# Fitting a nanobody to a head decoration protein

This site on the head decoration protein poses a mixed chemical problem. Hydrophobic side chains on short strands lie beside loops carrying acidic groups, amides and exposed backbone. A binder has to cover the greasy parts while giving the polar ones partners to replace the water it displaces.

Nothing here is measured: every structure and every effect on binding comes from a model.

Target: MIFSKTSVSGTVEILAADEFTAIPILVDETSAVKAGTPMTSAGKKIAATSFATAAGMLLYDVDPTVNPNGALLVQGVVDKKKAQAHSGVTLDTTFAVPGIILRDNIGVNE

Starting nanobody: QVQLQESGGGLVQAGGSLRLSCAASERDDSIAAMGWFRQGPGKEREFAAAIMGGSSNTYYADSVKGRFTISRDNDKNTVYLQMNSLKPDDTAVYYCAASQKFEAANIYNSNSYNYWGQGTQVTVSS

The two are predicted to dock like this:
């Protein structure tokens, strides 16, 4: 199943571009996980600075105590500042999901 | 390959209780969730309850909340459905199901479950 930007509403938007690919995922955590959080393919959040096991990034907030259904972003362009601010996770260079581009220069500073 | 075997079905009077069991043939760390679906006479198969593999969070259809409890044993090979305060409308074939971590994952939707048991009949008389 392919999600589009228009199928995601009511949450903080972490995408920097309209085209993206997300897959369904069950969030296997005891408490809420915010959009922008790196996730393993097993539905576990990665809260540490080591992101080598990330399969993608959670696209919208999920409260698994209510409903564990979520969307795992696997391809797309992410606004790094928004994702970090919303999730509270600091993304470093070990986050390297092949389909995800982190845009960290949303200003002019090349 | 995981095989699922249900047991514990039977005939019970309204207000009674039954406990269903579902044994998985082997431990499989790729299983995201296990659950129960039911199909009453002339009805579509519907979600009843599910439990997550890691967190053990539980989820219930509105029609069974407060009466049914899903649980899992310590080795996570067997799940149980405790059914209390049974009503004639609970009469159905109850199917155990399991979902893979990497599949389409709507815990309430039967299409998200890859492994299915043969079913066990629960009949609730008035």
């Amino acid at each position: 199943m392919i999600f589009s930007k228009t199928s995601v509403s009511g949450t903080v938007e972490i995408l920097a571009a309209d085209e993206f690919t997300a897959i369904p995922i069950l969030v296997d955590e005891t408490s809420a996980v915010k959009a922008g959080t790196p996730m393993t393919s097993a539905g576990k959040k990665i809260a540490a600075t080591s992101f080598a096991t990330a399969a993608g990034m959670l696209l919208y907030d999920v409260d698994p105590t209510v409903n564990p259904n979520g969307a795992l972003l696997v391809q797309g362009v992410v606004d790094k500042k928004k994702a970090q601010a919303h999730s509270g996770v600091t993304l470093d260079t070990t986050f390297a999901v092949p389909g995800i581009i982190l845009r960290d220069n949303i200003g002019v500073n090349e | 390959q995981v095989q699922l075997q249900e047991s514990g079905g039977g005939l019970v009077q309204a207000g009674g209780s039954l406990r269903l069991s579902c044994a998985a043939s082997e431990r499989d760390d790729s299983i995201a969730a296990m659950g129960w679906f039911r199909q009453g006479p002339g009805k579509e198969r519907e979600f009843a309850a599910a439990i997550m593999g890691g967190s053990s969070n539980t989820y219930y259809a509105d029609s069974v909340k407060g009466r049914f409890t899903i649980s899992r044993d310590n080795d996570k090979n067997t799940v149980y459905l405790q059914m209390n305060s049974l009503k004639p409308d609970d009469t159905a074939v109850y199917y155990c199901a399991a979902s893979q971590k990497f599949e389409a994952a709507n815990i309430y939707n039967s299409n998200s479950y890859n492994y299915w048991g043969q079913g066990t009949q629960v009949t609730v008389s008035s």

Numbering is sequential along each chain, with no antibody scheme. The nanobody initially meets the target through its CDR2 and CDR3 loops. Every change is in the binder, and each variant is built on and compared with the current lead, the best design so far.

## 1. Positions 101, 102 and 105

In CDR3, Lys101 rests against target Ala42, Phe102 against target Ser41, and Ala105 against target Pro24, Ile25 and Leu26. Assume Lys101 to Arg, Phe102 to Tyr and Ala105 to Gly are introduced. Is binding predicted to drop?

Prediction: No, it rises, and this variant becomes the current lead. Arg101 keeps the old contact, hydrogen-bonds to the backbone of target Ala42 and forms a salt bridge with target Asp28. Tyr102 and Gly105 touch the target only lightly. Arginine's broad charged group plausibly helps, though no change is tested alone.

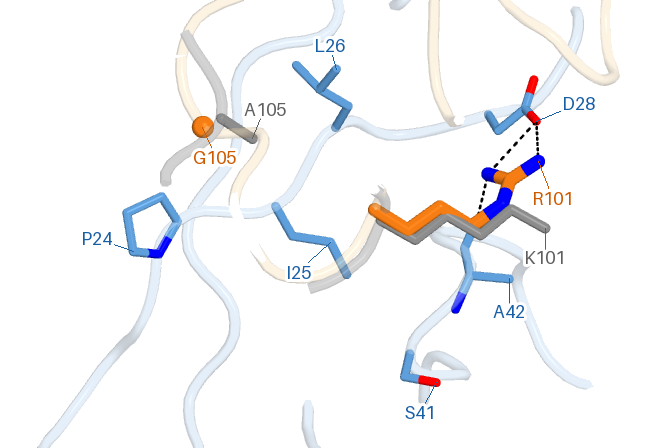
Ala105 to Gly and Lys101 to Arg near target Leu26, Asp28 and Ala42, with old side chains gray, new ones orange and target residues blue. Throughout, dashed lines are the polar contacts of just the one model drawn; the text counts only contacts that most of the models share.

## 2. Positions 54, 55 and 105

In CDR2, the backbones of Gly54 and Ser55 hydrogen-bond to target Asp28, as does the serine hydroxyl. Gly105 skims the target's Pro24 strand. Do Gly54 to Ala, Ser55 to Pro and Gly105 to Glu raise, lower or preserve predicted binding?

Prediction: They lower it sharply, and the model cannot place the binder reliably. Proline has neither a backbone NH nor a hydroxyl to offer target Asp28, and glutamate may crowd the strand.

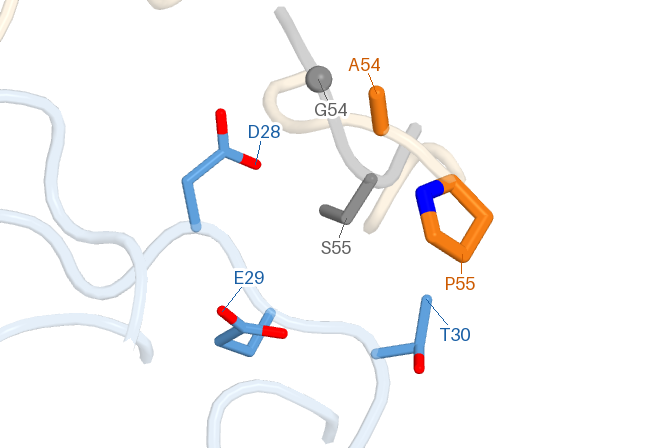
Ser55 to Pro and Gly54 to Ala, overlaid on the current lead's pose near target Asp28, Glu29 and Thr30.

## 3. Positions 99 and 103

Neither Ser99 nor Glu103, both in CDR3, touches the target consistently. What happens to predicted affinity with Ser99 to Leu and Glu103 to Pro?

Prediction: Affinity rises, and both changes join the current lead. Leu99 reaches target Leu26, a natural hydrophobic partner. Binder Tyr102 now lies against target Ile23 and Ser41, and binder Ala104 against target Ile25. Pro103 makes no lasting contact but may stiffen the loop.

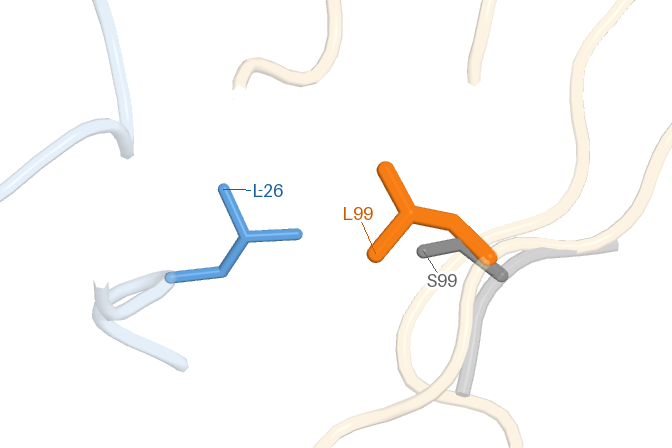
Ser99 to Leu beside target Leu26.

## 4. Positions 56, 107 and 108

Ser56 has no regular target partner. Ile107 touches target Leu26 and Pro68 and bonds through its backbone to target Asn69, while Tyr108 hydrogen-bonds to the backbone of target Val66. Are Ser56 to Gly, Ile107 to Val and Tyr108 to Phe expected to damage the interface?

Prediction: No, binding likely benefits, and this variant becomes the current lead. Val107 retains isoleucine's contacts, and Gly56 stays clear of the target. Phe108 gives up the hydrogen bond and settles against target Asn67. That packing may outweigh the lost bond, but the credit cannot be divided.

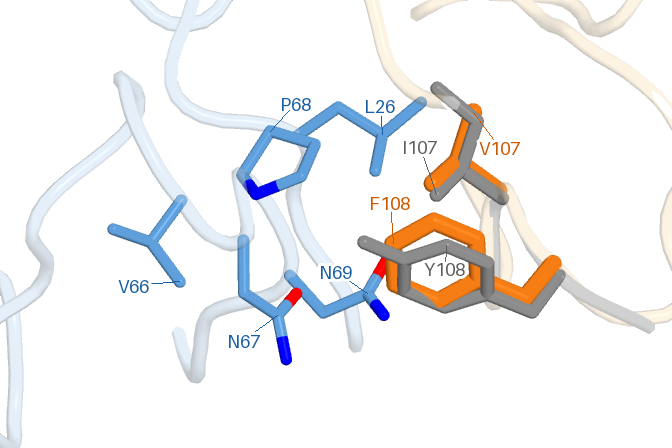
Ile107 to Val and Tyr108 to Phe near target Leu26, Val66, Asn67, Pro68 and Asn69.

## 5. Positions 33, 52 and 107

Ala33 in CDR1 grazes target Leu26. Met52 in CDR2 spans target Leu26, Asp28 and Pro68, and Val107 shares that leucine and proline. Would Ala33 to Leu, Met52 to Leu and Val107 to Leu strengthen the modelled grip?

Prediction: No, it weakens greatly. Leu33 meets target Leu26, but binder Leu99 and Leu107 no longer do. Leu107 also loses the backbone bond to target Asn69, and Leu52 leaves target Pro68. This hydrophobic cluster appears to depend on shape as well as greasiness.

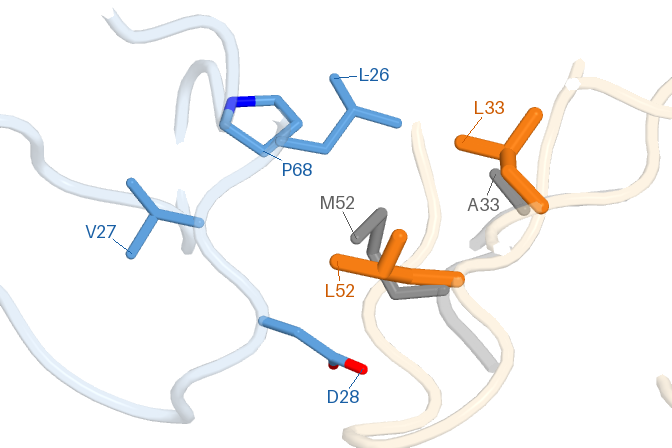
Met52 to Leu and Ala33 to Leu around target Leu26, Asp28 and Pro68.

## 6. Positions 33, 59 and 108

Tyr59 in CDR2 hydrogen-bonds to the backbone of target Pro64 and covers target Pro64, Val66 and Pro68. Ala33 brushes target Leu26, and Phe108 touches target Asn67. Suppose we make Ala33 to Ile, Tyr59 to Gly and Phe108 to Trp. Is binding predicted to drop?

Prediction: Yes, steeply, with no dependable binding arrangement. Glycine removes both the ring and the hydroxyl that suit this target loop, and the larger residues may add crowding.

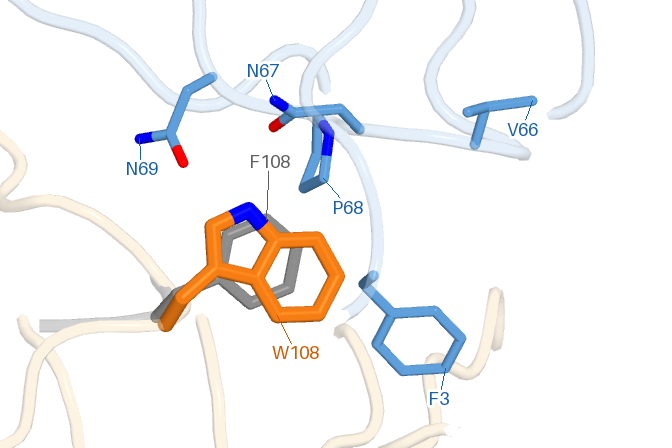
Phe108 to Trp near target Val66, Asn67, Pro68 and Asn69.

## 7. Positions 54, 99 and 105

Gly54 bonds to target Asp28, Leu99 touches target Leu26, and Gly105 sits lightly by target Pro24, Leu26 and Asn69. Do Gly54 to Lys, Leu99 to Tyr and Gly105 to Thr raise, lower or preserve computed binding?

Prediction: They lower it greatly, leaving the binder's position uncertain. Every change adds bulk, so crowding is a reasonable guess, despite the possible attraction between lysine and target Asp28.

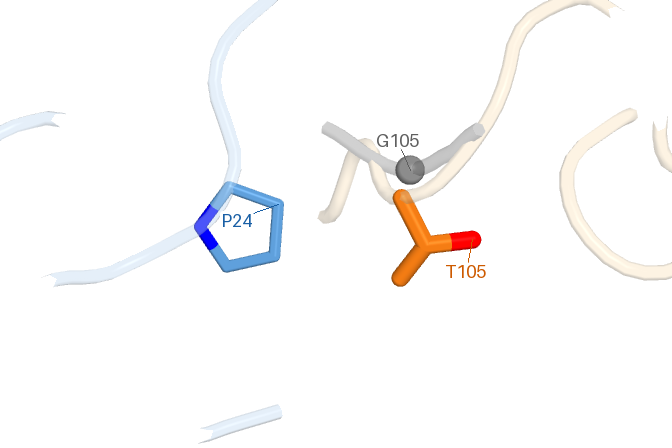
Gly105 to Thr beside target Pro24.

## 8. Positions 99 and 102

Leu99 leans on target Leu26, and Tyr102 on target Ile23 and Ser41. What happens to expected affinity with Leu99 to Phe and Tyr102 to Phe?

Prediction: Affinity falls a long way. Phe99 still reaches target Leu26, and Phe102 keeps target Ile23 but loses Ser41. These small differences do not explain so large a fall.

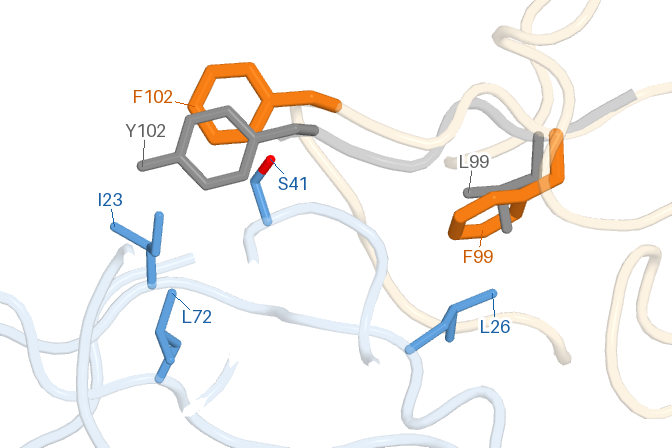
Tyr102 to Phe and Leu99 to Phe near target Ile23, Leu26 and Ser41.

## 9. Positions 57, 59 and 102

Asn57 in CDR2 hydrogen-bonds to the backbone at target Glu29 and Pro64. Tyr59 covers the target's Pro64 loop, and Tyr102 touches target Ile23 and Ser41. Are Asn57 to Asp, Tyr59 to His and Tyr102 to Phe expected to harm the interface?

Prediction: Yes, binding likely suffers badly, and no trustworthy complex emerges. Aspartate lacks asparagine's hydrogen-bond donor and brings negative charge near target Glu29. Histidine may fall short of tyrosine's reach.

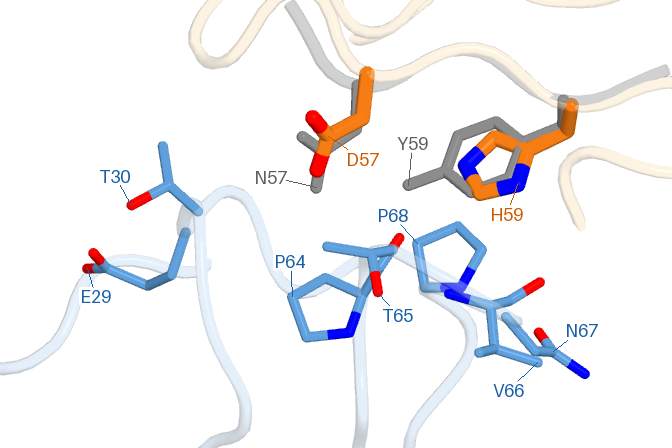
Tyr59 to His and Asn57 to Asp near target Glu29, Pro64, Val66 and Pro68.

## 10. Positions 59 and 105

Tyr59 both bonds to and covers the target's Pro64 loop, while Gly105 skims target Pro24, Leu26 and Asn69. Would Tyr59 to Trp and Gly105 to Ala tighten the predicted grip?

Prediction: No, it becomes much weaker. Trp59 keeps the hydrogen bond and touches target Val66 and Pro68, but no longer rests against Pro64. Ala105 adds no firm contact. The larger ring may fit less well, though the contacts hardly account for the size of the loss.

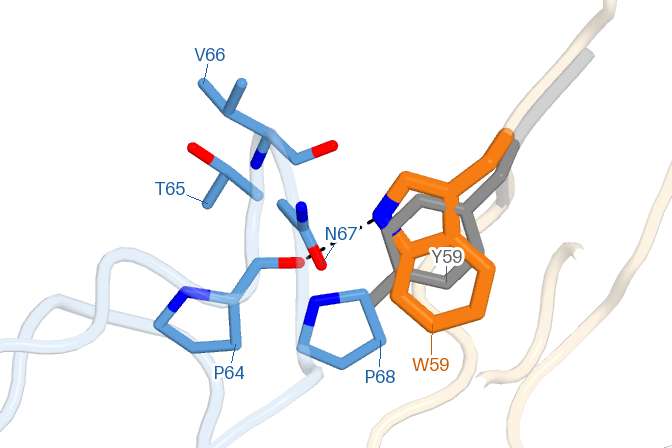
Tyr59 to Trp beside target Pro64, Val66 and Pro68.

## 11. Positions 54, 57 and 108

Gly54 bonds to target Asp28, Asn57 links target Glu29 and Pro64, and Phe108 rests against target Asn67. Assume Gly54 to Thr, Asn57 to Val and Phe108 to Leu. Is binding predicted to drop?

Prediction: Yes, sharply. Thr54 adds a side-chain bond to target Asp28, but Val57 merely touches target Thr30 and Leu108 loses regular contact. Binder Asn106 also loses its hydrogen bond to target Asn69. Valine's inability to bond through its side chain probably contributes.

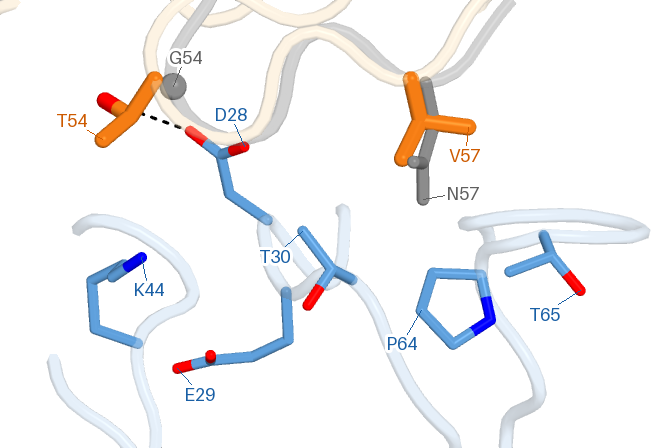
Asn57 to Val and Gly54 to Thr near target Asp28, Glu29, Thr30 and Pro64.

## 12. Positions 57, 106 and 108

Asn57 bonds to target Glu29 and Pro64, Asn106 in CDR3 bonds to target Asn69, and Phe108 touches target Asn67. Do Asn57 to Thr, Asn106 to Asp and Phe108 to Thr raise, lower or preserve modelled binding?

Prediction: They lower it by a wide margin. Thr57 holds target Glu29 but misses Pro64, and Thr108 has no lasting partner. Asp106 only brushes target Asn69, which also loses its bond to binder Val107. Neutral amides seem well suited to these target loops.

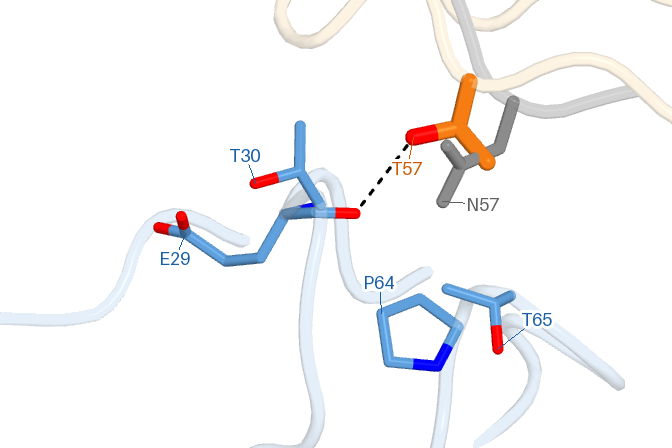
Asn57 to Thr near target Glu29 and Pro64.

## 13. Positions 54, 102 and 104

Gly54 bonds to target Asp28, Tyr102 touches target Ile23 and Ser41, and Ala104 touches target Ile25. What happens to predicted affinity with Gly54 to Asn, Tyr102 to Phe and Ala104 to Thr?

Prediction: Affinity falls. Asn54 adds a side-chain bond to target Asp28 and Thr104 reaches target Pro24, but Phe102 loses target Ser41 and binder Val107 leaves target Leu26. The new contacts may come at the expense of the surrounding fit.

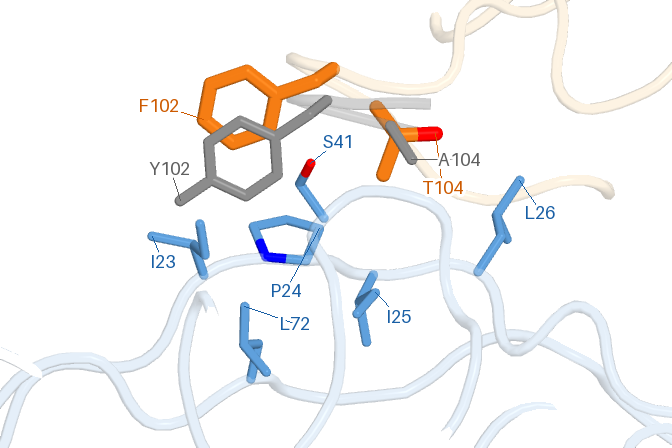
Ala104 to Thr and Tyr102 to Phe near target Ile23, Pro24, Ile25 and Ser41.

## 14. Positions 57, 59 and 105

Asn57 and Tyr59 both bond to the backbone of target Pro64, and Gly105 lies near target Pro24. Are Asn57 to Asp, Tyr59 to Ala and Gly105 to Asp expected to damage the interface?

Prediction: Yes, severely, and the model settles on no clear placement. Neither Asp57 nor Ala59 has a side-chain donor for that backbone, and the added negative charge probably suits this acidic site poorly.

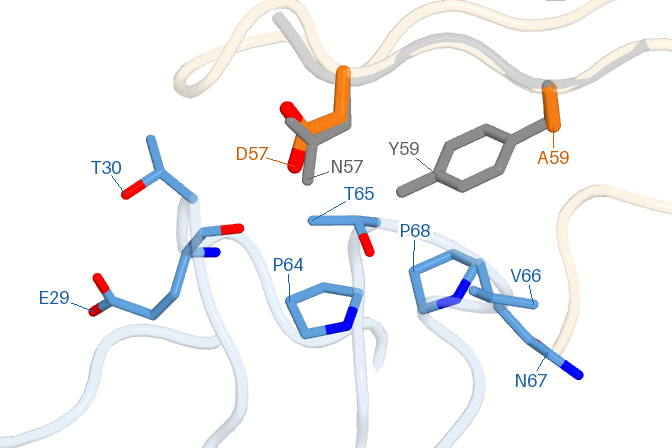
Asn57 to Asp and Tyr59 to Ala, superimposed on the current lead's pose near target Glu29, Pro64, Val66 and Pro68.

## 15. Positions 54, 55 and 108

Gly54 and Ser55 hydrogen-bond to target Asp28, and Phe108 meets target Asn67. Would Gly54 to Ser, Ser55 to Thr and Phe108 to Leu strengthen the computed grip?

Prediction: No, it weakens greatly. Both backbone bonds to target Asp28 disappear. Ser54 bonds to it by its side chain, while Thr55 only presses against it, and Leu108 scarcely reaches target Asn67. Binder Leu99, Arg101 and Tyr102 also lose contacts, suggesting that the disturbance spreads into CDR3.

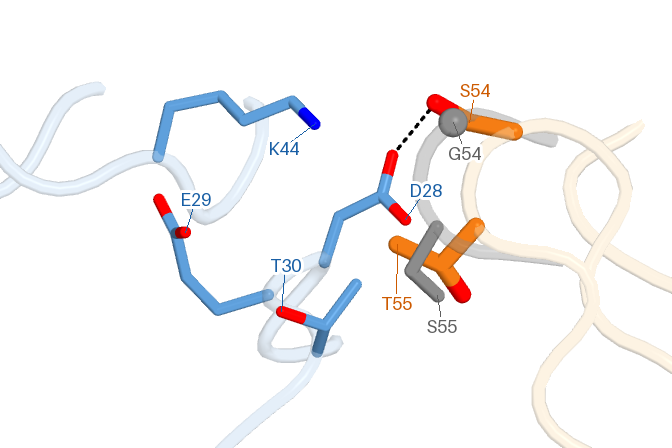
Ser55 to Thr and Gly54 to Ser near target Asp28, Glu29 and Thr30.

## 16. Positions 54 and 57

Gly54 bonds to target Asp28, and Asn57 ties together target Glu29 and Pro64. Suppose Gly54 to Ser and Asn57 to Arg are introduced. Is binding predicted to drop?

Prediction: Yes, it drops. Ser54 keeps the backbone bond this time. Arg57 gives up asparagine's partners, instead bonding to the backbone of target Thr30 and touching target Thr65. It forms no salt bridge and may be too long for the original link.

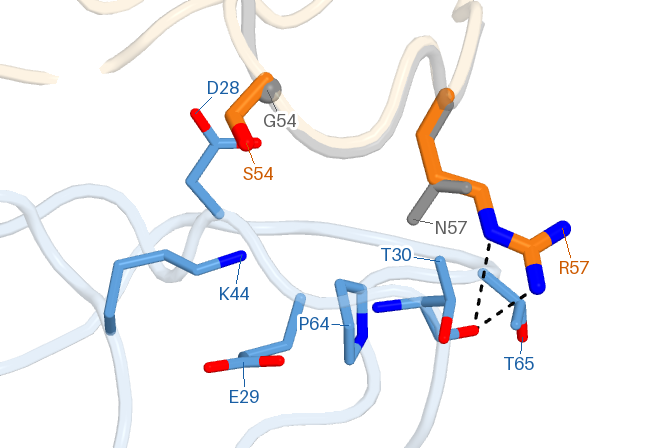
Asn57 to Arg and Gly54 to Ser near target Asp28, Glu29, Thr30, Pro64 and Thr65.

## 17. Positions 52, 101 and 104

Met52 spans target Leu26, Asp28 and Pro68, Arg101 engages target Asp28 and Ala42, and Ala104 touches target Ile25. Do Met52 to Leu, Arg101 to Tyr and Ala104 to Gly raise, lower or preserve expected binding?

Prediction: They lower it. Tyr101 hydrogen-bonds to target Asp28 but loses the salt bridge and the bond to target Ala42. Leu52 leaves target Leu26, Gly104 leaves target Ile25, and binder Tyr102 loses its contacts. As in variant 5, leucine covers only part of methionine's footprint, perhaps because it is shorter and branched.

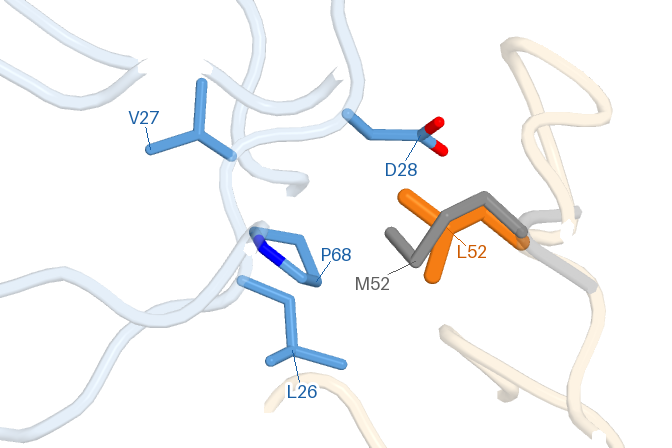
Met52 to Leu near target Leu26, Asp28 and Pro68.

## 18. Positions 52, 57 and 107

Met52 and Val107 share target Leu26 and Pro68, while Asn57 bonds to target Glu29 and Pro64. What happens to modelled affinity with Met52 to Tyr, Asn57 to Ala and Val107 to Asn?

Prediction: Affinity falls steeply, and no reliable complex is found. A bulky ring and a polar amide probably disrupt the hydrophobic cluster, while alanine cannot make asparagine's bonds.

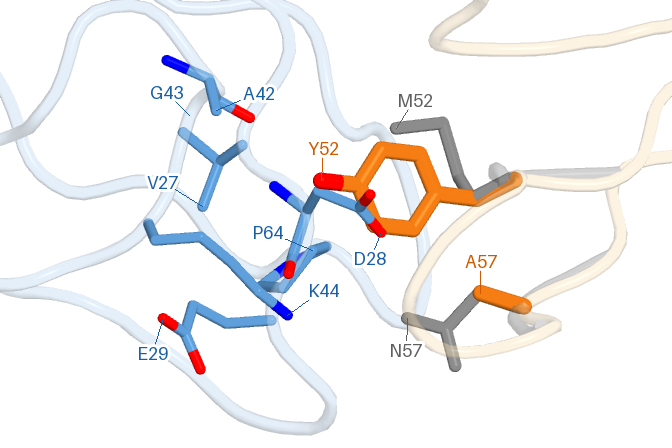
Met52 to Tyr and Asn57 to Ala, laid over the current lead's pose near target Asp28, Glu29 and Pro64.

## 19. Positions 59 and 108

Tyr59 covers target Pro64, Val66 and Pro68, and Phe108 touches neighboring target Asn67. Are Tyr59 to Asp and Phe108 to Tyr expected to damage the interface?

Prediction: Yes, binding likely suffers greatly, and the binder's placement is unresolved. Tyr108 is present in earlier leads, so suspicion falls mainly on Asp59, a short, charged side chain facing a nonpolar patch.

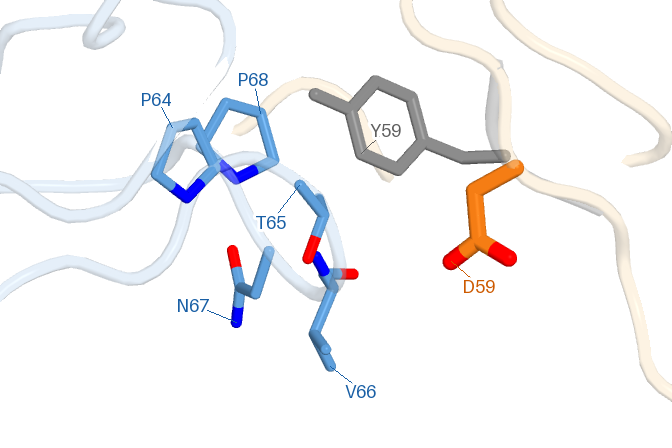
Tyr59 to Asp, overlaid on the current lead's pose near target Pro64, Val66 and Pro68.

## What this target wants

Variant 4, which also carries the changes from variants 1 and 3, is the best overall. Its interface is modelled with confidence, and it is predicted to bind far better than the starting nanobody.

Final design: QVQLQESGGGLVQAGGSLRLSCAASERDDSIAAMGWFRQGPGKEREFAAAIMGGSGNTYYADSVKGRFTISRDNDKNTVYLQMNSLKPDDTAVYYCAALQRYPAGNVFNSNSYNYWGQGTQVTVSS

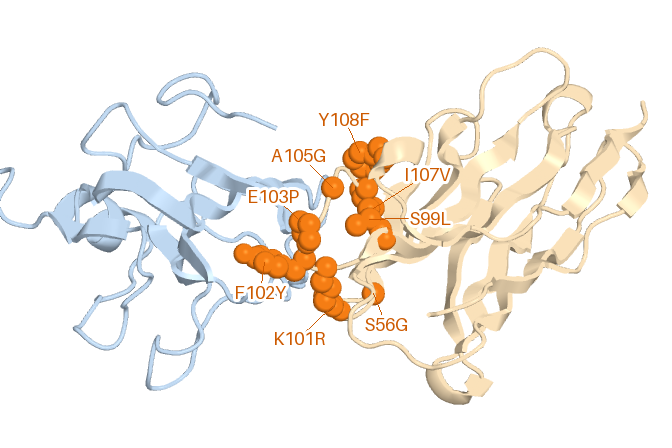
The final complex, with the target pale blue, the binder pale orange and side chains that differ from the start as orange spheres.

Because the changes come in groups, preferences at single positions are inferences. The predictions favor a closely fitted hydrophobic cluster of binder Met52, Leu99 and Val107 around target Leu26. Beside it, they favor binder Tyr102 against target Ile23 and Ser41, a small Ala104 against target Ile25, and glycine at binder position 105.

Target Asp28 is best served by the compact binder pair Gly54 and Ser55, together with the positive charge of Arg101. Binder Asn57 supplies a neutral amide between target Glu29 and Pro64, and binder Asn106 does the same for target Asn69. Aromatic rings cover the target's Pro64 loop: binder Tyr59, with its hydrogen-bonding hydroxyl, and binder Phe108 against target Asn67.

The predictions argue against new acidic side chains at the interface, extra bulk at binder positions 33, 54, 99 and 105, and replacing binder Ser55, Asn57 or Tyr59. They favor additions that leave the existing hydrogen bonds and packing intact.